Biochemist: The target is a bacterial Hsp20/alpha crystallin family protein: MHPETIAEIEREIARLRRRHAALMREWPDARELVARWAAEATGLCWFVPLEDVVESDIDVEITSEVLVVRAERTWPEPAVLVGILPVPRGFDPEHAVIRFTRETLEVRVRRIHPGTT

The starting binder is a nanobody, numbered sequentially: QVQLVESGGGLVQTGDSLRLSCAASGRTFENTNMGWFRQAPGKERELVAAIHRSGSTTYYADFAKGRFTISRDNAKNMLYLRMSSLKPEDTAVYYCAASEGVTLGFGIRKYDYWGQGTQVTVSS

Here is the predicted structure of the unmutated complex.
Amino acid sequence: MHPETIAEIEREIARLRRRHAALMREWPDARELVARWAAEATGLCWFVPLEDVVESDIDVEITSEVLVVRAERTWPEPAVLVGILPVPRGFDPEHAVIRFTRETLEVRVRRIHPGTT
Amino acid sequence: QVQLVESGGGLVQTGDSLRLSCAASGRTFENTNMGWFRQAPGKERELVAAIHRSGSTTYYADFAKGRFTISRDNAKNMLYLRMSSLKPEDTAVYYCAASEGVTLGFGIRKYDYWGQGTQVTVSS
């Protein structure tokens, strides 16, 4: 059974955050991004506000359990911004659609069909 | 070293569709993230779409959403851009680009290899 409820998804996100907590040590001077998520019929969507960041200064690393968003901001105050976006079971991090609109990065990760792991 | 050669550009009318192709040669095409960029006269080169080396994760610039589709065929070492509902503002030289980095980058500085470009002209 895959996590299908909001509560199950929330518990898996919290677990993955604890499992990957040490990744932020790779960027000790970075500010951690605050991101929100929503479950949709087709997948999990992460919303990552990136105010004052230009598209060309964003990159995303894709792993089996998390997506790592990195951004550099030069104005109004310089910052390196890093967000670690959990991808719980039932969603495929290698099958995602990424958009940057209105200073928000949206990462939509496709739902895996029931019965697959 | 990766060499990239674009093809499929040309003159089309508003509303037409066009498919661009990029043939890659070199060592490890399947290990590269790839993208399409475009440059209109007097403007900076801009990202159109990017695709992860796995072929399933994609990014689209806002102007391309819903009209353009990036895809790749790692068996044939090909990258594609299918463009539909073309507009005069899509007129540009289109460039294929590849990166050996692990991250999917959205700016020109993240891409190591570039083709010479193919012209797309959309008339009213």
């Amino acid at each position: 059974m895959h996590p299908e409820t909001i509560a199950e998804i929330e518990r898996e996100i919290a677990r993955l955050r604890r499992r990957h907590a040490a990744l932020m040590r790779e960027w000790p001077d970075a500010r951690e991004l605050v991101a929100r998520w929503a479950a949709e019929a087709t997948g999990l969507c992460w919303f990552v506000p990136l105010e004052d960041v230009v598209e060309s200064d964003i990159d995303v690393e894709i792993t089996s359990e998390v997506l790592v968003v990195r951004a550099e901001r030069t104005w109004p105050e310089p910052a390196v911004l890093v967000g670690i976006l959990p991808v719980p079971r039932g969603f495929d991090p290698e099958h995602a659609v990424i958009r940057f609109t209105r200073e928000t990065l949206e990462v939509r990760v496709r739902r895996i069909h029931p019965g697959t792991t | 070293q990766v060499q990239l050669v674009e093809s499929g550009g040309g003159l089309v009318q508003t509303g037409d569709s066009l498919r661009l192709s990029c043939a890659a040669s070199g060592r490890t095409f399947e290990n590269t993230n790839m993208g399409w960029f475009r440059q209109a006269p007097g403007k900076e080169r801009e990202l159109v779409a990017a695709i992860h080396r796995s072929g399933s994760t994609t990014y689209y610039a806002d102007f391309a959403k819903g009209r353009f589709t990036i895809s790749r065929d790692n068996a044939k070492n090909m990258l594609y851009l299918r463009m539909s509902s073309l507009k005069p503002e899509d007129t540009a030289v289109y460039y294929c680009a590849a990166s050996e980095g692990v991250t999917l980058g959205f700016g020109i500085r993240k891409y190591d290899y570039w083709g010479q470009g193919t012209q797309v002209t959309v008339s009213s």

All structures and binding outcomes here are computed, not measured.

In what direction, if any, does Gly107→Ser in the binder's CDR3 move binding?

Structural biologist: Sharply downward, by prediction. Gly107 only grazes the target's Ser56, and with serine the binder has no reliable placement. The loop may need glycine's small size or backbone freedom. The starting design remains the current lead.

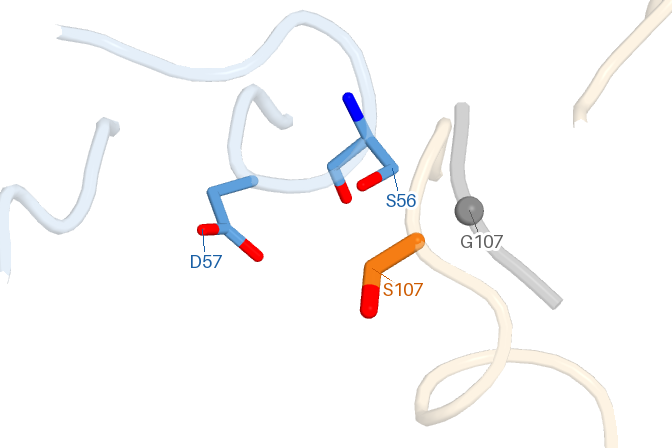
Gly107→Ser near target Ser56 and Asp57, with the old side chain gray, the new one orange and target residues blue. Only one of the repeated predictions is pictured each time, with dashes for its possible hydrogen bonds; the text counts only contacts that most of the models share.

Biochemist: Is complex formation favoured or disfavoured by Thr103→Arg with Leu104→Tyr, both in CDR3?

Structural biologist: Strongly disfavoured in the model. Thr103 rests against the target's Asp59 and Glu61, while Leu104 forms a backbone hydrogen bond with target Val60. Arginine might seem suited to those acids, but no credible complex emerges. Either larger side chain could crowd the backbone pairing.

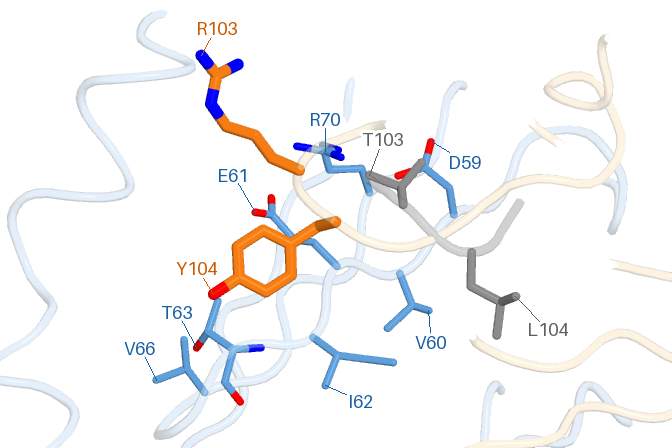
Thr103→Arg and Leu104→Tyr, overlaid on the earlier design's pose, near target Asp59, Val60 and Glu61.

Biochemist: Does Leu104→Tyr with His52→Tyr in CDR2 bind more tightly or more loosely than the current lead?

Structural biologist: Much more loosely, the prediction says. His52 normally contacts the target's Ile62; this design's position is too uncertain to assign contacts. Tyr104 is a shared suspect with the previous design, though neither isolates it.

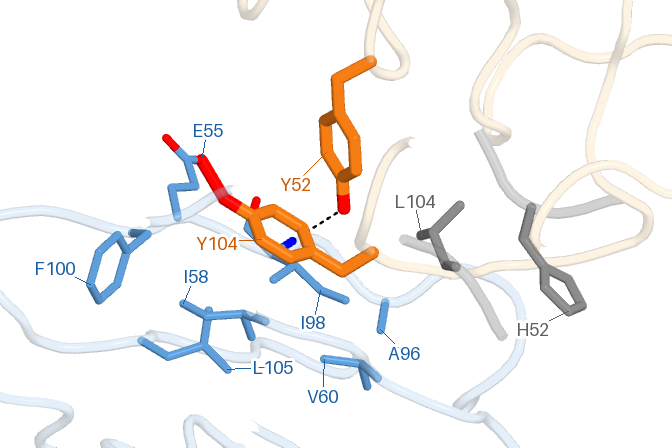
His52→Tyr and Leu104→Tyr with target Ile58, Val60, Ala96 and Ile98.

Biochemist: Does Val102→Pro in CDR3 leave binding unchanged?

Structural biologist: No, predicted binding goes up. Proline keeps valine's contact with the target's Glu61 and adds a backbone hydrogen bond to target Ile62. Its ring may hold the loop in a shape suited to that strand. This becomes the current lead.

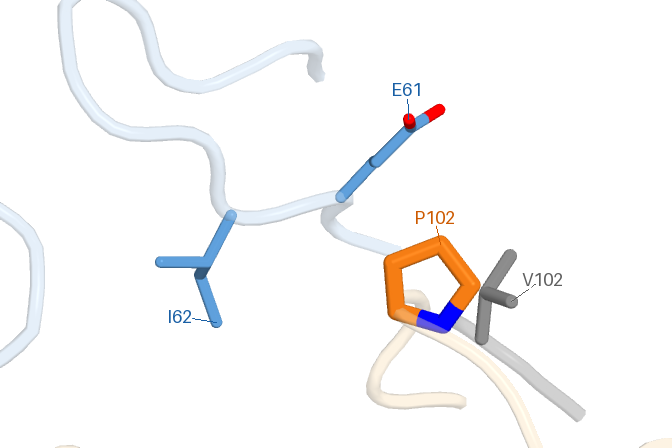
Val102→Pro beside target Glu61 and Ile62.

Biochemist: Which way do Leu104→Ser and Gly105→Val in CDR3 move binding?

Structural biologist: Far downward, as modelled. In the lead, Leu104 pairs with the backbone of target Val60, and Gly105 brushes target Ile58 and Asp59. The mutant finds no dependable arrangement. Losing leucine's hydrophobic bulk or forcing a branched residue into glycine's place could each be responsible.

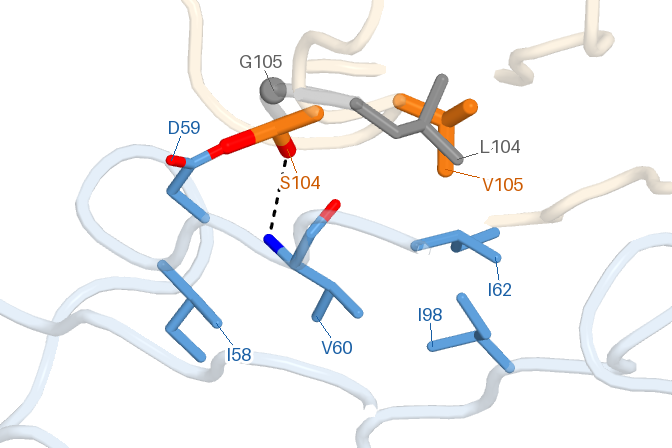
Leu104→Ser and Gly105→Val near target Ile58, Asp59 and Val60.

Biochemist: Do Tyr59→Gln in CDR2 and Leu104→Phe favour or disfavour the complex?

Structural biologist: They are predicted to disfavour it heavily. The binder's Tyr59 hydrogen-bonds to target Glu55 and lies against Ile98, Arg99 and Phe100, a surface glutamine probably covers less well. No trustworthy pose remains to check that. Leu104 has now fared badly as three different residues, always alongside another mutation.

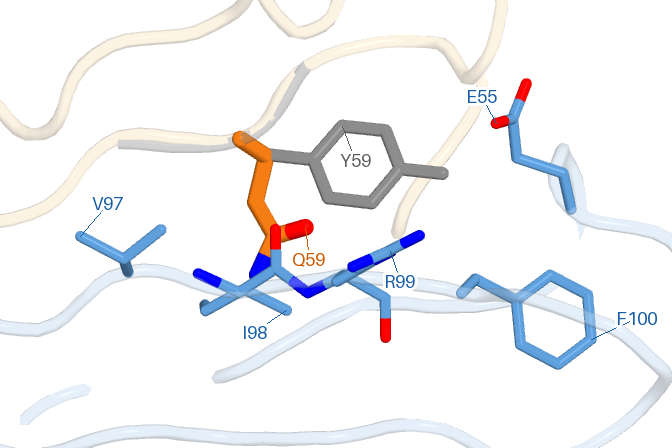
Tyr59→Gln, overlaid on the earlier design's pose, near target Glu55, Ile98, Arg99 and Phe100.

Biochemist: With Thr103→Ala and Gly107→Asn, is binding tighter or looser than the current lead's?

Structural biologist: Much looser, computationally. Ala103 retains the contacts with target Asp59 and Glu61, and Asn107 even gains hydrogen bonds to target Ser56. However, Pro102 loses its backbone bond to target Ile62. The contacts hardly explain so large a drop, but the earlier serine result makes me suspect the loss of Gly107.

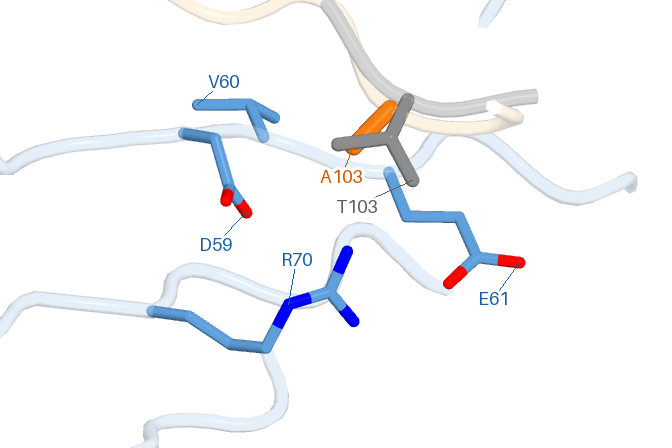
Thr103→Ala near target Asp59, Val60 and Glu61.

Biochemist: Does binding stay the same with Thr103→Ala and, in CDR2, Thr57→Val?

Structural biologist: No, it is expected to rise. Thr57 touches the target's Ile62, Ala96 and Ile98 and hydrogen-bonds to the backbone of Glu94 and Ala96. Valine gives up those bonds but keeps the packing and also leans on Glu94; a nonpolar side chain plausibly suits this largely hydrophobic patch. Ala103 preserves threonine's contacts.

Elsewhere, binder Ser56 gains a backbone bond to target Ala96 and Phe106 reaches target Val60, although Pro102 again loses its bond. Neither mutation earns sole credit, and both enter the current lead.

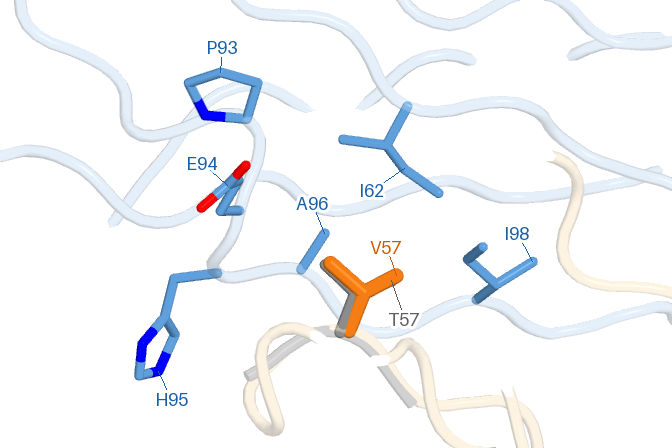
Thr57→Val among target Ile62, Glu94, Ala96 and Ile98.

Biochemist: Where do Thr58→Val in CDR2 and Phe106→Leu in CDR3 take binding?

Structural biologist: Downward, in the prediction. Val58 keeps threonine's backbone bonds to target Ala96 and Ile98 and adds contact with Val97. Phe106 spans the target's Glu55, Ile58, Val60 and Ile98, whereas leucine keeps the backbone bond to Ile58 but no longer reaches Val60 or Ile98. Binder Tyr59 also loses target Phe100.

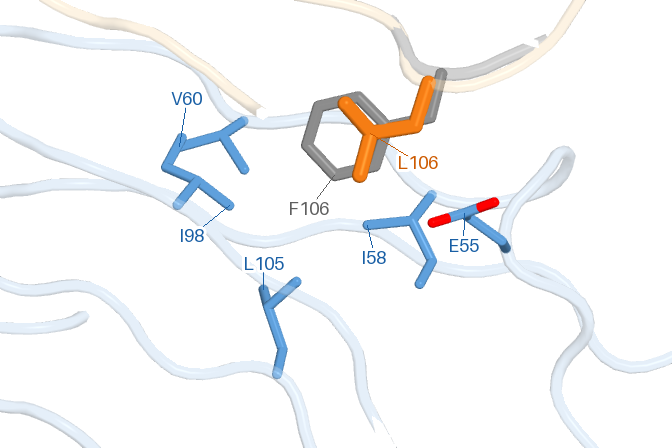
Phe106→Leu among target Glu55, Ile58, Val60 and Ile98.

Biochemist: Is association favoured or disfavoured when Thr58→Val comes with Lys110→Arg in CDR3?

Structural biologist: Neither; predicted binding is about the same. Arginine preserves lysine's salt bridge to target Asp59, and Val58 again meets target Val97, while Pro102 loses contact with target Glu61. Neither mutation is carried forward.

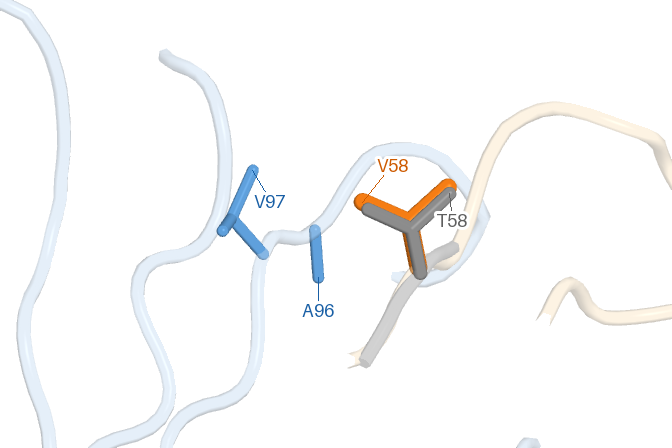
Thr58→Val beside target Ala96 and Val97.

Biochemist: Would Phe106→Leu with Lys110→Arg hold the target more tightly or more loosely than the current lead?

Structural biologist: More loosely, as computed. The salt bridge survives, but Leu106 again misses target Val60 and Ile98, and the binder's Tyr59, Pro102 and Ala103 lose some packing. Since Val58 and Arg110 were neutral together, leucine is the likely cause of both declines, perhaps because it fills less of the hydrophobic surface.

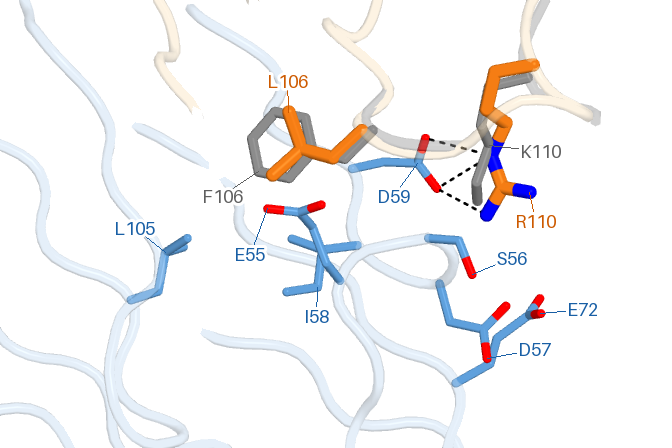
Phe106→Leu and Lys110→Arg near target Glu55, Ile58 and Asp59.

Biochemist: Is binding unaffected by Ser54→Thr in CDR2 together with Ala103→Leu?

Structural biologist: No, modelled binding falls steeply. Ser54 sits against target Glu94, which threonine scarcely reaches. Leu103 still contacts target Asp59 and Glu61, but Val57 loses target Ile98 and Pro102 loses Glu61. A bulky hydrophobic group between two acids may unsettle the fit.

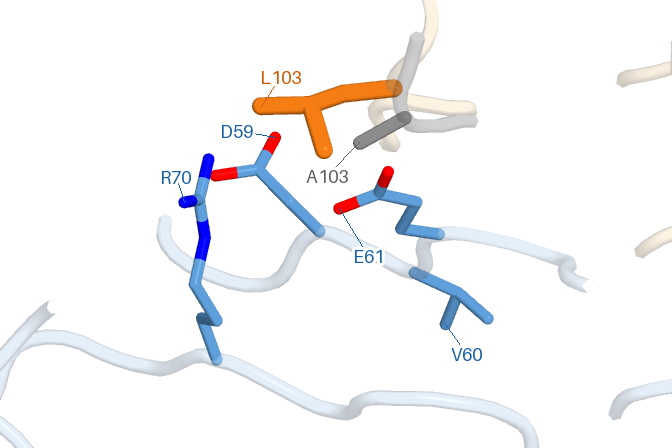
Ala103→Leu near target Asp59, Glu61 and Arg70.

Biochemist: In which direction, if any, does Ser54→Thr with Ser56→Gly in CDR2 shift binding?

Structural biologist: Upward, by prediction, and both join the current lead. Binder Ser56 had contacted target His95 and bonded to the backbone of Ala96; glycine only skims that loop, as does Thr54. Val57 gains target His95, but Thr58 loses its backbone bonds to target Ala96 and Ile98. These contacts don't explain the improvement, though glycine might relieve strain. The result also points to Leu103 as the previous design's problem.

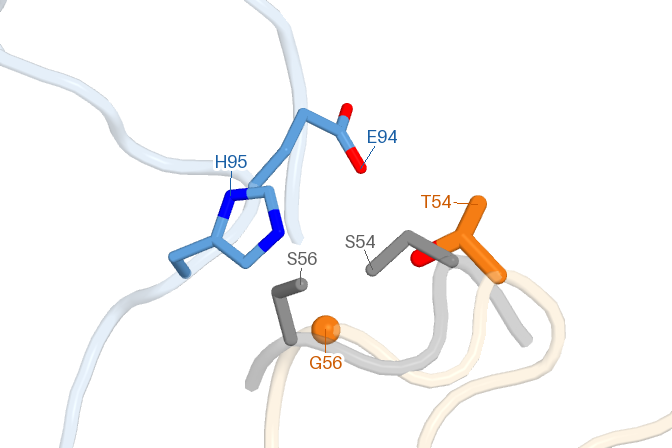
Ser54→Thr and Ser56→Gly beside target Glu94 and His95.

Biochemist: Is the complex favoured or disfavoured by Gly105→Ser with Phe106→Tyr?

Structural biologist: Greatly disfavoured, according to the model. Ser105 adds a hydrogen bond to target Asp59, and CDR2 regains backbone bonds. Yet Tyr106 loses phenylalanine's contact with target Ile98, while Val57 and Pro102 lose target His95 and Glu61, respectively. The tyrosine hydroxyl may suit this nonpolar patch poorly, or position 105 may need glycine.

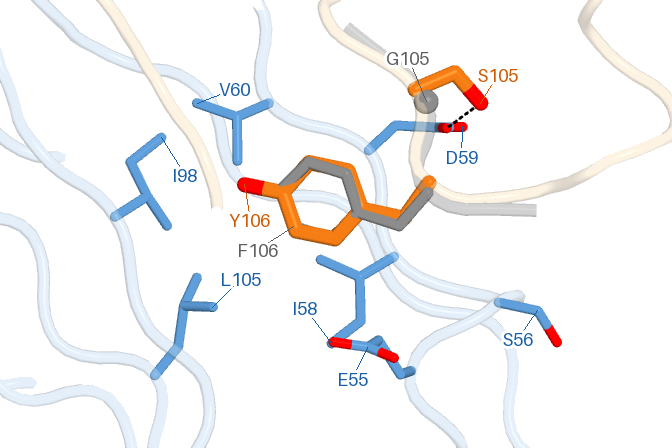
Gly105→Ser and Phe106→Tyr near target Glu55, Ile58, Asp59 and Ile98.

Biochemist: Do Tyr59→Arg and Gly105→Asn give tighter or looser binding than the current lead?

Structural biologist: Far looser binding is predicted. Arg59 makes a salt bridge with target Glu55 and still contacts Ile98 and Arg99, but lacks tyrosine's packing against Glu55 and Phe100. Asn105, like glycine, makes little contact. CDR2's backbone bonds return, and Val57 loses target His95. Losing either the aromatic ring or the glycine could account for the drop.

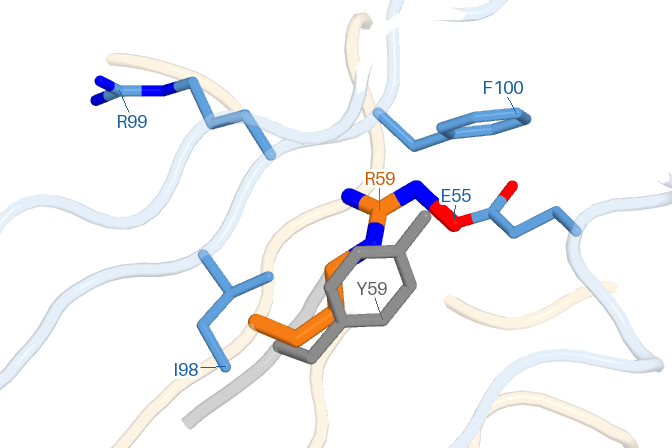
Tyr59→Arg near target Glu55, Ile98, Arg99 and Phe100.

Biochemist: Which design comes out best overall?

Structural biologist: The one carrying Ser54→Thr, Ser56→Gly, Thr57→Val, Val102→Pro and Thr103→Ala. It is predicted to bind far better than the start, with a confidently modelled interface: QVQLVESGGGLVQTGDSLRLSCAASGRTFENTNMGWFRQAPGKERELVAAIHRTGGVTYYADFAKGRFTISRDNAKNMLYLRMSSLKPEDTAVYYCAASEGPALGFGIRKYDYWGQGTQVTVSS

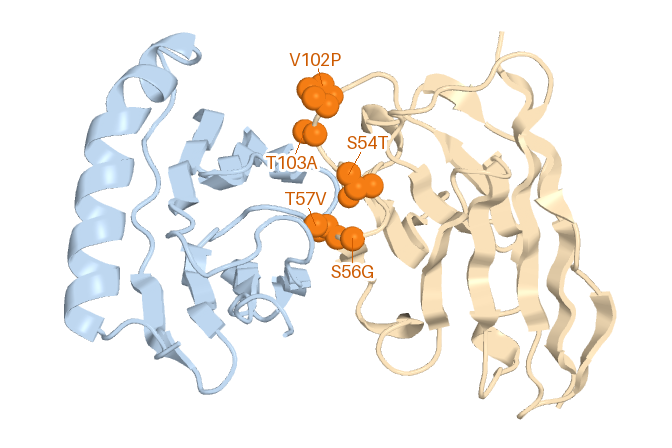
The whole final complex, with the target pale blue, the binder pale orange and side chains that differ from the start as orange spheres.

Biochemist: What does this target want from a binder?

Structural biologist: The predictions favour a CDR3 that pairs with the target's strand, with the backbones of Leu104 and Phe106 bonded to target Val60 and Ile58. They favour proline at binder position 102, a small residue at 103, and phenylalanine at 106 to reach target Ile98. The binder's Arg109 and Lys110 supply positive charges for target Asp57 and Asp59, and arginine also seems acceptable at 110.

In CDR2, the favoured combination has His52 against target Ile62, nonpolar Val57 over target Ile62, Ala96 and Ile98, glycine at 56, and aromatic Tyr59 spanning target Glu55 and Phe100.

The predictions argue against replacing the binder's Gly107 and, less directly because those mutations came in pairs, against changing Leu104, Gly105 or Tyr59, adding bulk at 103, or putting leucine or tyrosine at 106. Preserving loop shape and hydrophobic fit appears to matter more than adding a hydrogen bond or salt bridge.